Biochemist: The target is a helix-turn-helix DNA binding domain protein.

Target sequence: MSAAAVVERYQPRLLTTWATRVQLAGRTYELTGKLSDARAIRQAEELIGMEAGHAAFHAGRGNFPLTDPALAAIVQGAKVGEKLHALEAFNRTWTRANLAQPVPREDVAAPVVVDDAGLVYADTLF

Starting minibinder sequence: MIRRIAERLARRRGLKIVVEREYPGGSYLYFLADPDADDPDDARAILALQRDGDRILVWLFEN

Modelled complex:
């Protein structure tokens, strides 16, 4: 099953500016403007990745985007021609937070890998 | 290195790699298709690999 986006454009009653609502990976975002489906989905992916990267960092987790269920769902639905903006936003957000802290920490939690294929640890392969 | 692991894993599933995408942070997505597929758009699985020190974390997404 792949993640599906639902995109709705509308004009709020009290404003002259259009809004675009996106539902993706169990999240809902209200975006400013009358956005095409592609642009709305891209912005929603960036927000999802940013939120997940920030949350992972402040939970003490490493830079491991696919342990986040929303990012995993987005990858599940990915097509070859689609750039996964959520993964880039996760990395950017996590890394920015890590660089901003005054003293680096060593207590990055071990990743929790969750997918339908299971878990593989391969330190003996390299 | 990571590519060779991905090729081994794809072969064990009876698939071939048709596209590789590298993301910042050391993540790689490998789109997998049946061996007789000529079109990358026919990919039906995604193998994600990420280095974690001496370990390689692996996810497989299938349709």
């Amino acid at each position: 099953m792949s993640a599906a986006a639902v995109v709705e454009r509308y004009q709020p009653r009290l404003l002259t500016t259009w809004a675009t609502r996106v539902q993706l990976a169990g999240r809902t975002y209200e975006l400013t403007g009358k956005l095409s489906d592609a642009r709305a989905i891209r912005q929603a992916e960036e927000l999802i990745g940013m939120e997940a990267g920030h949350a992972a960092f402040h939970a003490g987790r490493g830079n491991f985007p696919l342990t986040d269920p929303a990012l995993a769902a987005i990858v599940q639905g990915a097509k070859v021609g689609e750039k996964l903006h959520a993964l880039e936003a996760f990395n950017r957000t996590w890394t920015r937070a890590n660089l901003a802290q005054p003293v680096p920490r060593e207590d990055v939690a071990a990743p929790v890998v969750v997918d339908d294929a299971g878990l593989v640890y391969a330190d003996t392969l390299f | 290195m990571i590519r060779r692991i991905a090729e081994r894993l794809a072969r064990r599933r009876g698939l071939k790699i048709v596209v590789e995408r590298e993301y910042p942070g050391g993540s790689y997505l490998y789109f997998l298709a049946d061996p007789d597929a000529d079109d990358p758009d026919d990919a039906r699985a995604i193998l994600a690999l990420q280095r974690d020190g001496d370990r390689i974390l692996v996810w497989l997404f299938e349709n």

Structural biologist: The structures and the effects on binding are all computed predictions, not measurements.

Biochemist: What does the binder substitution L57I do?

Structural biologist: Computed binding goes down. Leu57, on strand 4, rests against the target's Phe64, Pro111 and Tyr121, whereas the mutant cannot be placed reliably. Isoleucine is just as hydrophobic but branches closer to the backbone, so shape probably matters among these rings.

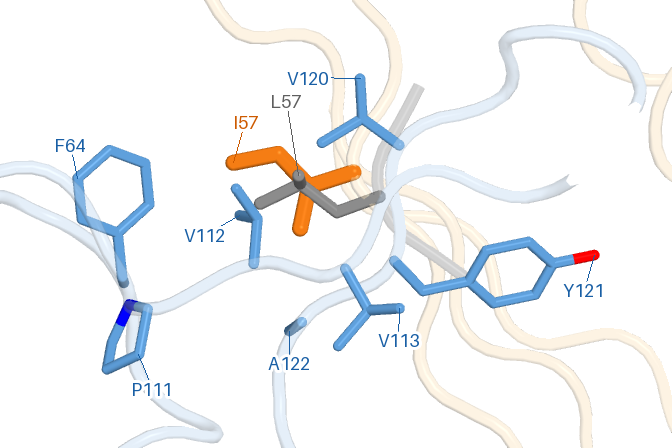
L57I is shown near target Phe64, Pro111 and Tyr121, with the old side chain gray, the new one orange and target residues blue. The close-ups each come from a single predicted structure, whose polar contacts are dashed; only those that persist from model to model count as bonds in the text.

Biochemist: What about L29V, on strand 2?

Structural biologist: This mutant is a poorer predicted binder than the starting design, still our running best. Leu29 contacts the target's Val75. The shorter valine may not reach that far, though the mutant's position is too uncertain to tell.

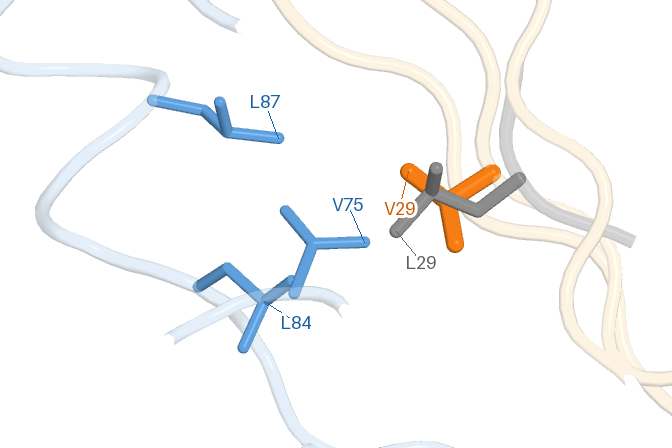
L29V is shown with target Val75, Leu84 and Leu87.

Biochemist: How does F31W/A37S fare?

Structural biologist: Predicted binding is about the same, so neither substitution is kept. On strand 2, Phe31 lies against target Ala78, Lys79 and Val80, while the larger tryptophan covers Lys79, Val80 and Gly81. Binder loop residue 37 has no consistent contact either way.

The binder also shifts. Its Leu9 meets target Tyr121, and its Arg21 touches Lys83 and hydrogen bonds to the Gly81 backbone, but its Pro24 leaves Asn91. The gains and losses may cancel.

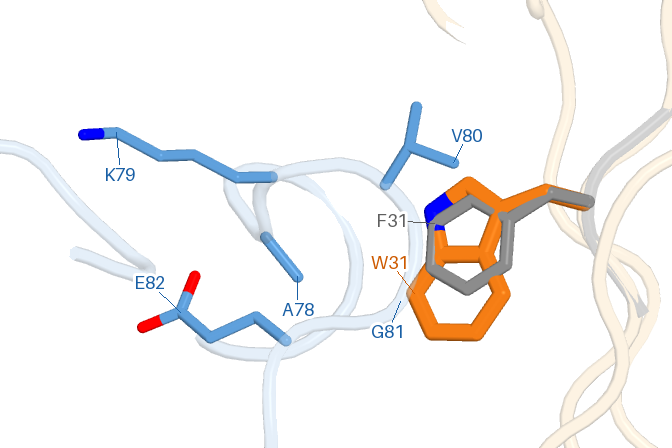
F31W is shown along target Ala78 to Glu82, with the old binder laid onto the new pose.

Biochemist: And M1W/F61P?

Structural biologist: The predicted effect is negative. Met1, at the binder's tip, has no regular target partner, but Phe61 on strand 4 lies against Ala72, Val75 and Gln76 of a target helix. No dependable arrangement emerges for the mutant. Proline removes the aromatic ring and tends to disrupt strands, a plausible cause, but the two substitutions aren't separated.

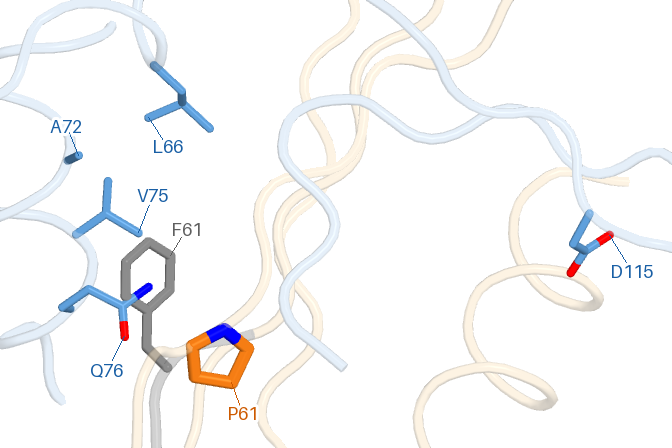
F61P is shown with target Ala72, Val75 and Gln76.

Biochemist: What happens with Q50T, on strand 3?

Structural biologist: It is expected to reduce affinity. Gln50 hydrogen bonds to the backbone of target Asn63 and leans on Phe64. The mutant's contacts are unresolved, but threonine, although polar, may be too short to make that bond.

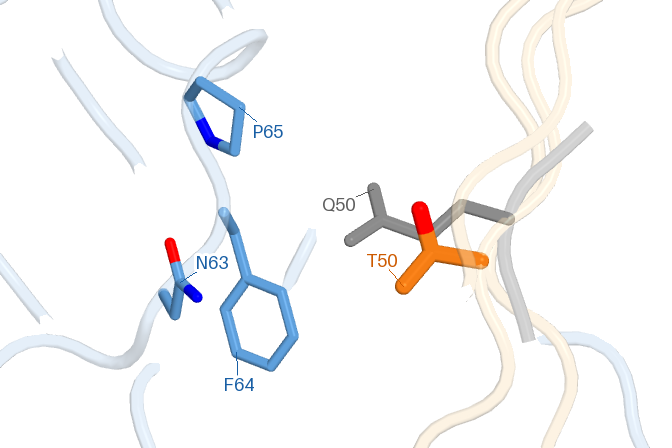
Q50T is shown beside target Asn63, Phe64 and Pro65.

Biochemist: And I46L, on the same strand?

Structural biologist: That gives a poorer predicted binder. Ile46 fits against the target's Val75 and Ala78, and with leucine the binding geometry becomes uncertain. Moving the branch point may spoil the fit, and leucine is also less inclined to form strands.

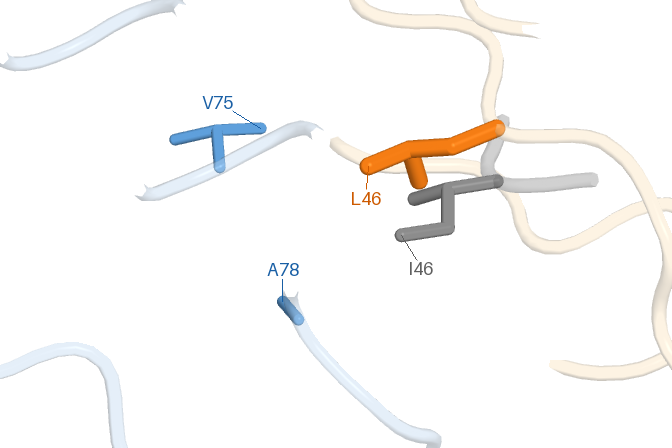
I46L is shown with target Val75 and Ala78.

Biochemist: What does L29W do?

Structural biologist: Computed binding goes down sharply. Leucine's contact with target Val75 gives way to a complex with no well-defined arrangement. Since valine also fares poorly, I infer that the starting design prefers leucine's dimensions here, with tryptophan too bulky.

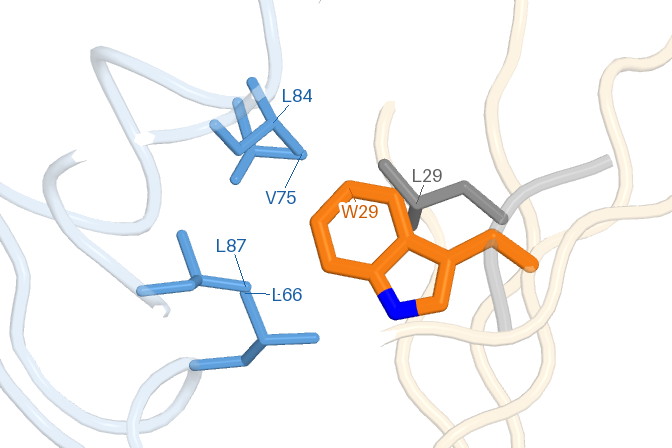
L29W is shown among target Leu66, Val75, Leu84 and Leu87.

Biochemist: How about V58S, on strand 4?

Structural biologist: Its predicted effect is negative. Val58 only grazes the target's Val120, and the mutant has no trustworthy placement, so contacts explain little. Replacing a hydrophobic, strand-favoring residue with a small polar one might unsettle the binder's own sheet.

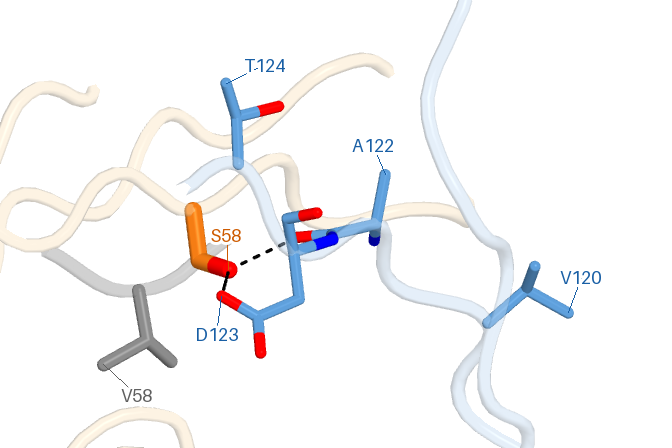
V58S is shown near target Val120, Ala122, Asp123 and Thr124.

Biochemist: And I2V, in helix 1?

Structural biologist: Computed binding goes down. Ile2 has no lasting contact with the target, and where the mutant sits is unclear. The interface doesn't account for this result.

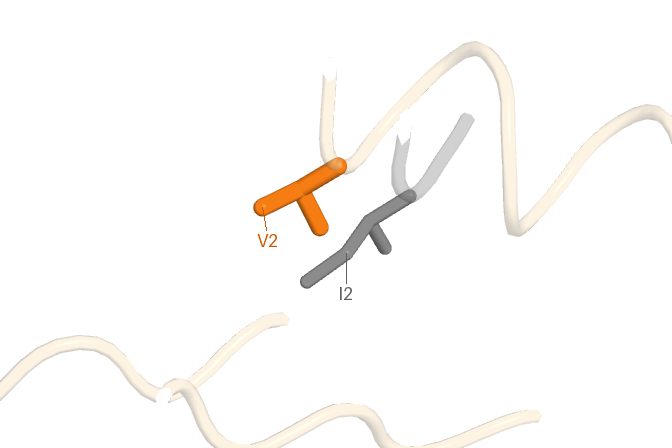
I2V is shown with no target residue close enough to draw.

Biochemist: What comes of D54G?

Structural biologist: It is expected to reduce affinity. Asp54 occupies a binder loop without consistently touching the target, and the mutant's contacts can't be assigned. Glycine might loosen the turn between strands 3 and 4, but that is conjecture.

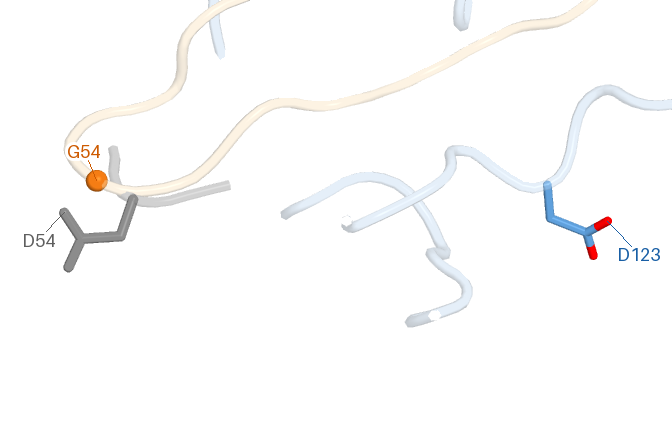
D54G is shown near target Asp123.

Biochemist: What about L29G?

Structural biologist: This is a far poorer predicted binder. Glycine removes the side chain that meets target Val75, and no convincing complex emerges. It probably leaves a hydrophobic gap and makes strand 2 more flexible, which would fit a larger penalty than valine's.

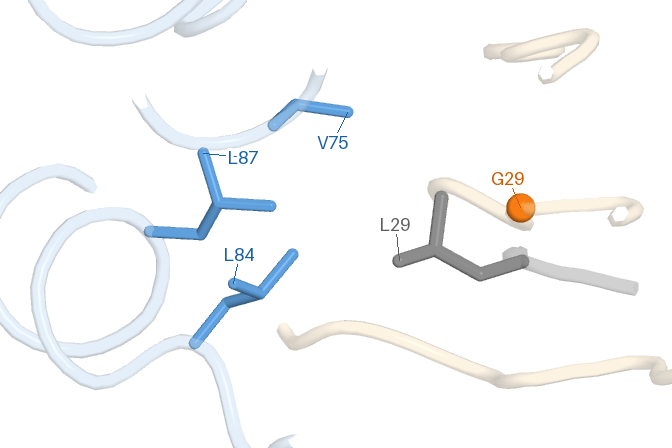
L29G is shown with target Val75, Leu84 and Leu87.

Biochemist: How does D54N/F61V compare?

Structural biologist: The predicted effect is strongly negative. Valine probably can't cover target Ala72, Val75 and Gln76 as the Phe61 ring does, though the mutant's geometry is unsettled. Binder Asp54 has no firm target contact, yet changing it to glycine is unfavorable, so D54N may share the blame.

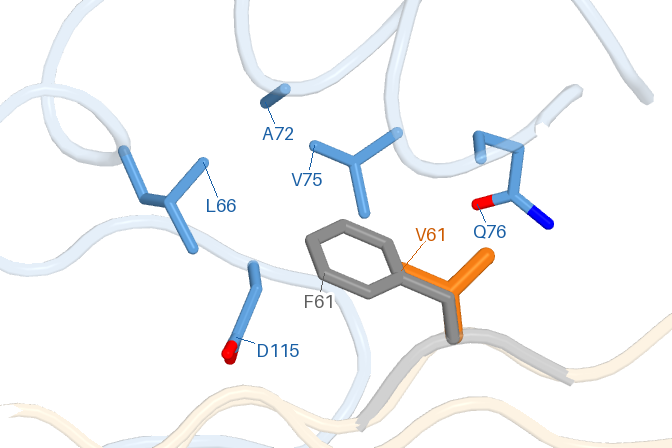
F61V is shown near target Ala72, Val75 and Gln76, with the mutant laid onto the earlier design's pose.

Biochemist: And I46W?

Structural biologist: Computed binding goes down steeply, and the starting design remains the running best. Isoleucine sits against the small side chains of target Val75 and Ala78, while the tryptophan mutant finds no clear seat. Together with I46L, this suggests a snug site where hydrophobicity alone isn't enough.

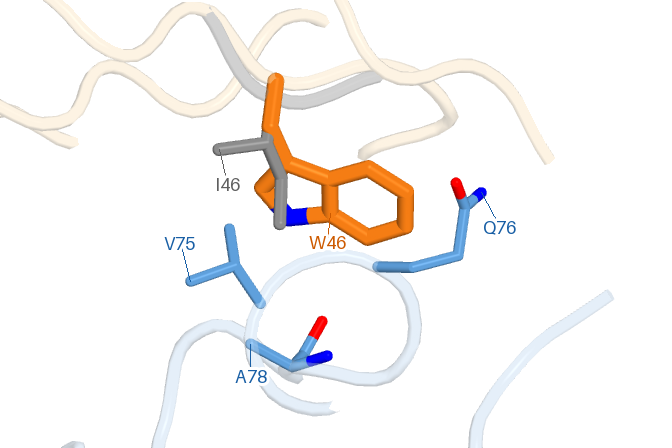
I46W is shown near target Val75, Gln76 and Ala78, with the mutant laid onto the earlier design's pose.

Biochemist: What does G26D do?

Structural biologist: It is expected to enhance affinity greatly, and this mutant becomes the running best. Neither glycine nor aspartate at this position, in the loop between strands 1 and 2, keeps a contact with the target. However, the binder shifts, and its Arg55 gains a salt bridge to target Asp107. Aspartate may restrict the loop and favor that placement, but local contacts don't explain the gain.

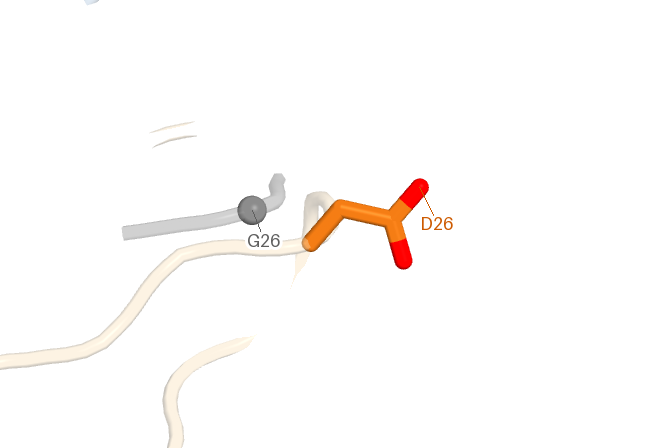
G26D is shown with no target residue near enough to draw.

Biochemist: On that background, what about L29V/F31W?

Structural biologist: Computed binding goes up, and both substitutions join G26D in the running best. Leu29 contacts target Val75 and Leu84 in this background, whereas Val29 just brushes Leu87. Trp31 again trades target Ala78 for Gly81 while keeping Lys79 and Val80.

Binder Arg21 gains a hydrogen bond to the Gly81 backbone and a contact with Lys83, and binder Val58 meets Ala122. In exchange, binder Phe61 leaves Leu66, and the backbone of binder Glu62 loses its hydrogen bond to Gln76.

Earlier, L29V alone is unfavorable and F31W with A37S is neutral. Perhaps the smaller valine makes room for tryptophan on the same face of the strand, or G26D changes what fits. Neither substitution can take sole credit.

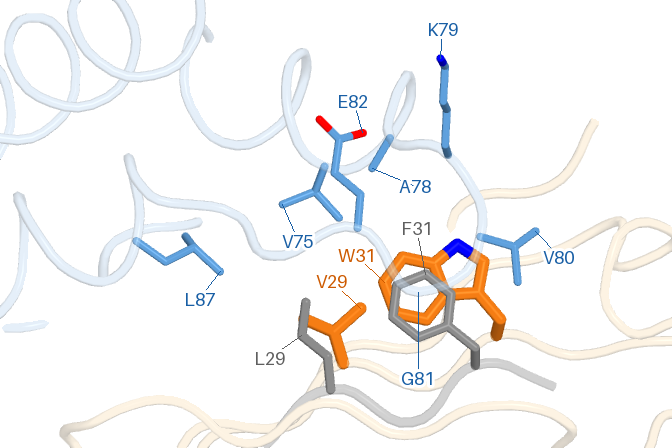
L29V/F31W is shown with target Val75, Ala78 to Glu82, and Leu87.

Biochemist: What happens with S27L, on strand 2?

Structural biologist: The mutant is a better predicted binder and becomes the running best. Ser27 has no persistent target contact, but leucine reaches Leu87 on a target helix. Burying these hydrophobic side chains together plausibly outweighs the lost contact between binder Val58 and target Ala122.

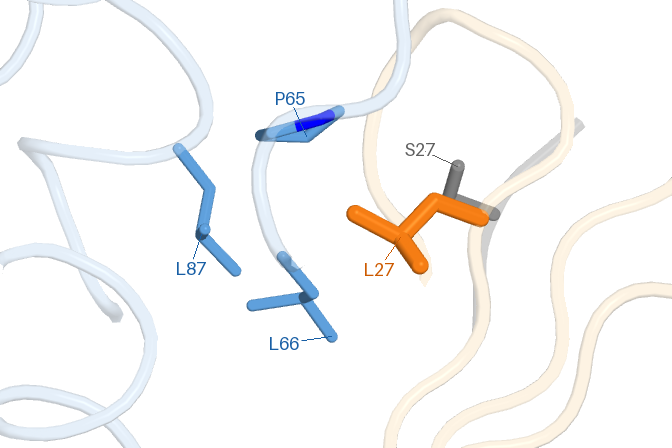
S27L is shown with target Pro65, Leu66 and Leu87.

Biochemist: And R8H/D52F?

Structural biologist: Computed binding is essentially unchanged, so the pair isn't carried forward. In helix 1, Arg8 skims target Ala117, while histidine has no regular partner. On strand 3, both Asp52 and Phe52 lie against target Phe64, so the added ring finds no new partner. The binder shifts, and its Ile56 loses a backbone hydrogen bond to target Val120. Opposing effects could be hidden within the pair.

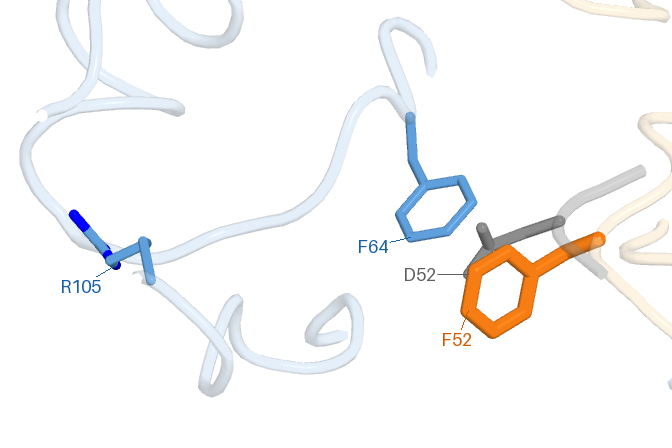
D52F is shown with target Phe64 and Arg105.

Biochemist: Which design comes out best overall?

Structural biologist: The one carrying G26D/S27L/L29V/F31W. It is a far better predicted binder than the start, and its interface is modelled with confidence.

Final sequence: MIRRIAERLARRRGLKIVVEREYPGDLYVYWLADPDADDPDDARAILALQRDGDRILVWLFEN

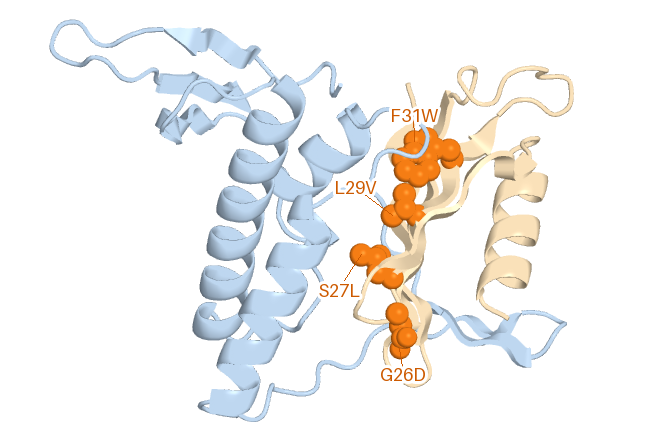
The whole final complex is shown with the target pale blue, the binder pale orange and the side chains of G26D/S27L/L29V/F31W as orange spheres.

Biochemist: So what does this target want from a binder?

Structural biologist: The predictions favor a sheet of closely fitted hydrophobic side chains, supported by hydrogen bonds to the target's backbone. The target helix around Val75 suits the binder's branched Ile46 and aromatic Phe61. Target Phe64 is met by binder Leu57, Asp52 and Gln50, whose long polar side chain reaches the Asn63 backbone. Binder Trp59 lies against target Leu66 and Thr124 and bonds to the Leu66 backbone.

The target loop from Lys79 to Leu84 takes the binder's Val19, hydrogen bonds from its Arg21 and Tyr23, and the broad ring of Trp31, favored together with Val29 once Asp26 is present. Nearby, target Leu87 favors a hydrophobic partner at binder position 27. At the target's strand, binder Ile56 pairs backbone to backbone with Val120, while binder Ile5 and Arg12 engage Leu119 and Tyr121, respectively. Aspartate at binder position 26 gives the largest predicted gain, apparently indirectly.

Judging from the starting design, the predictions argue against altered branching at binder positions 46 and 57, tryptophan at 29 or 46, glycine at 29, threonine at 50 and probably loss of the ring at 61. They also disfavor I2V, D54G and V58S, so a residue with little target contact isn't necessarily free to change.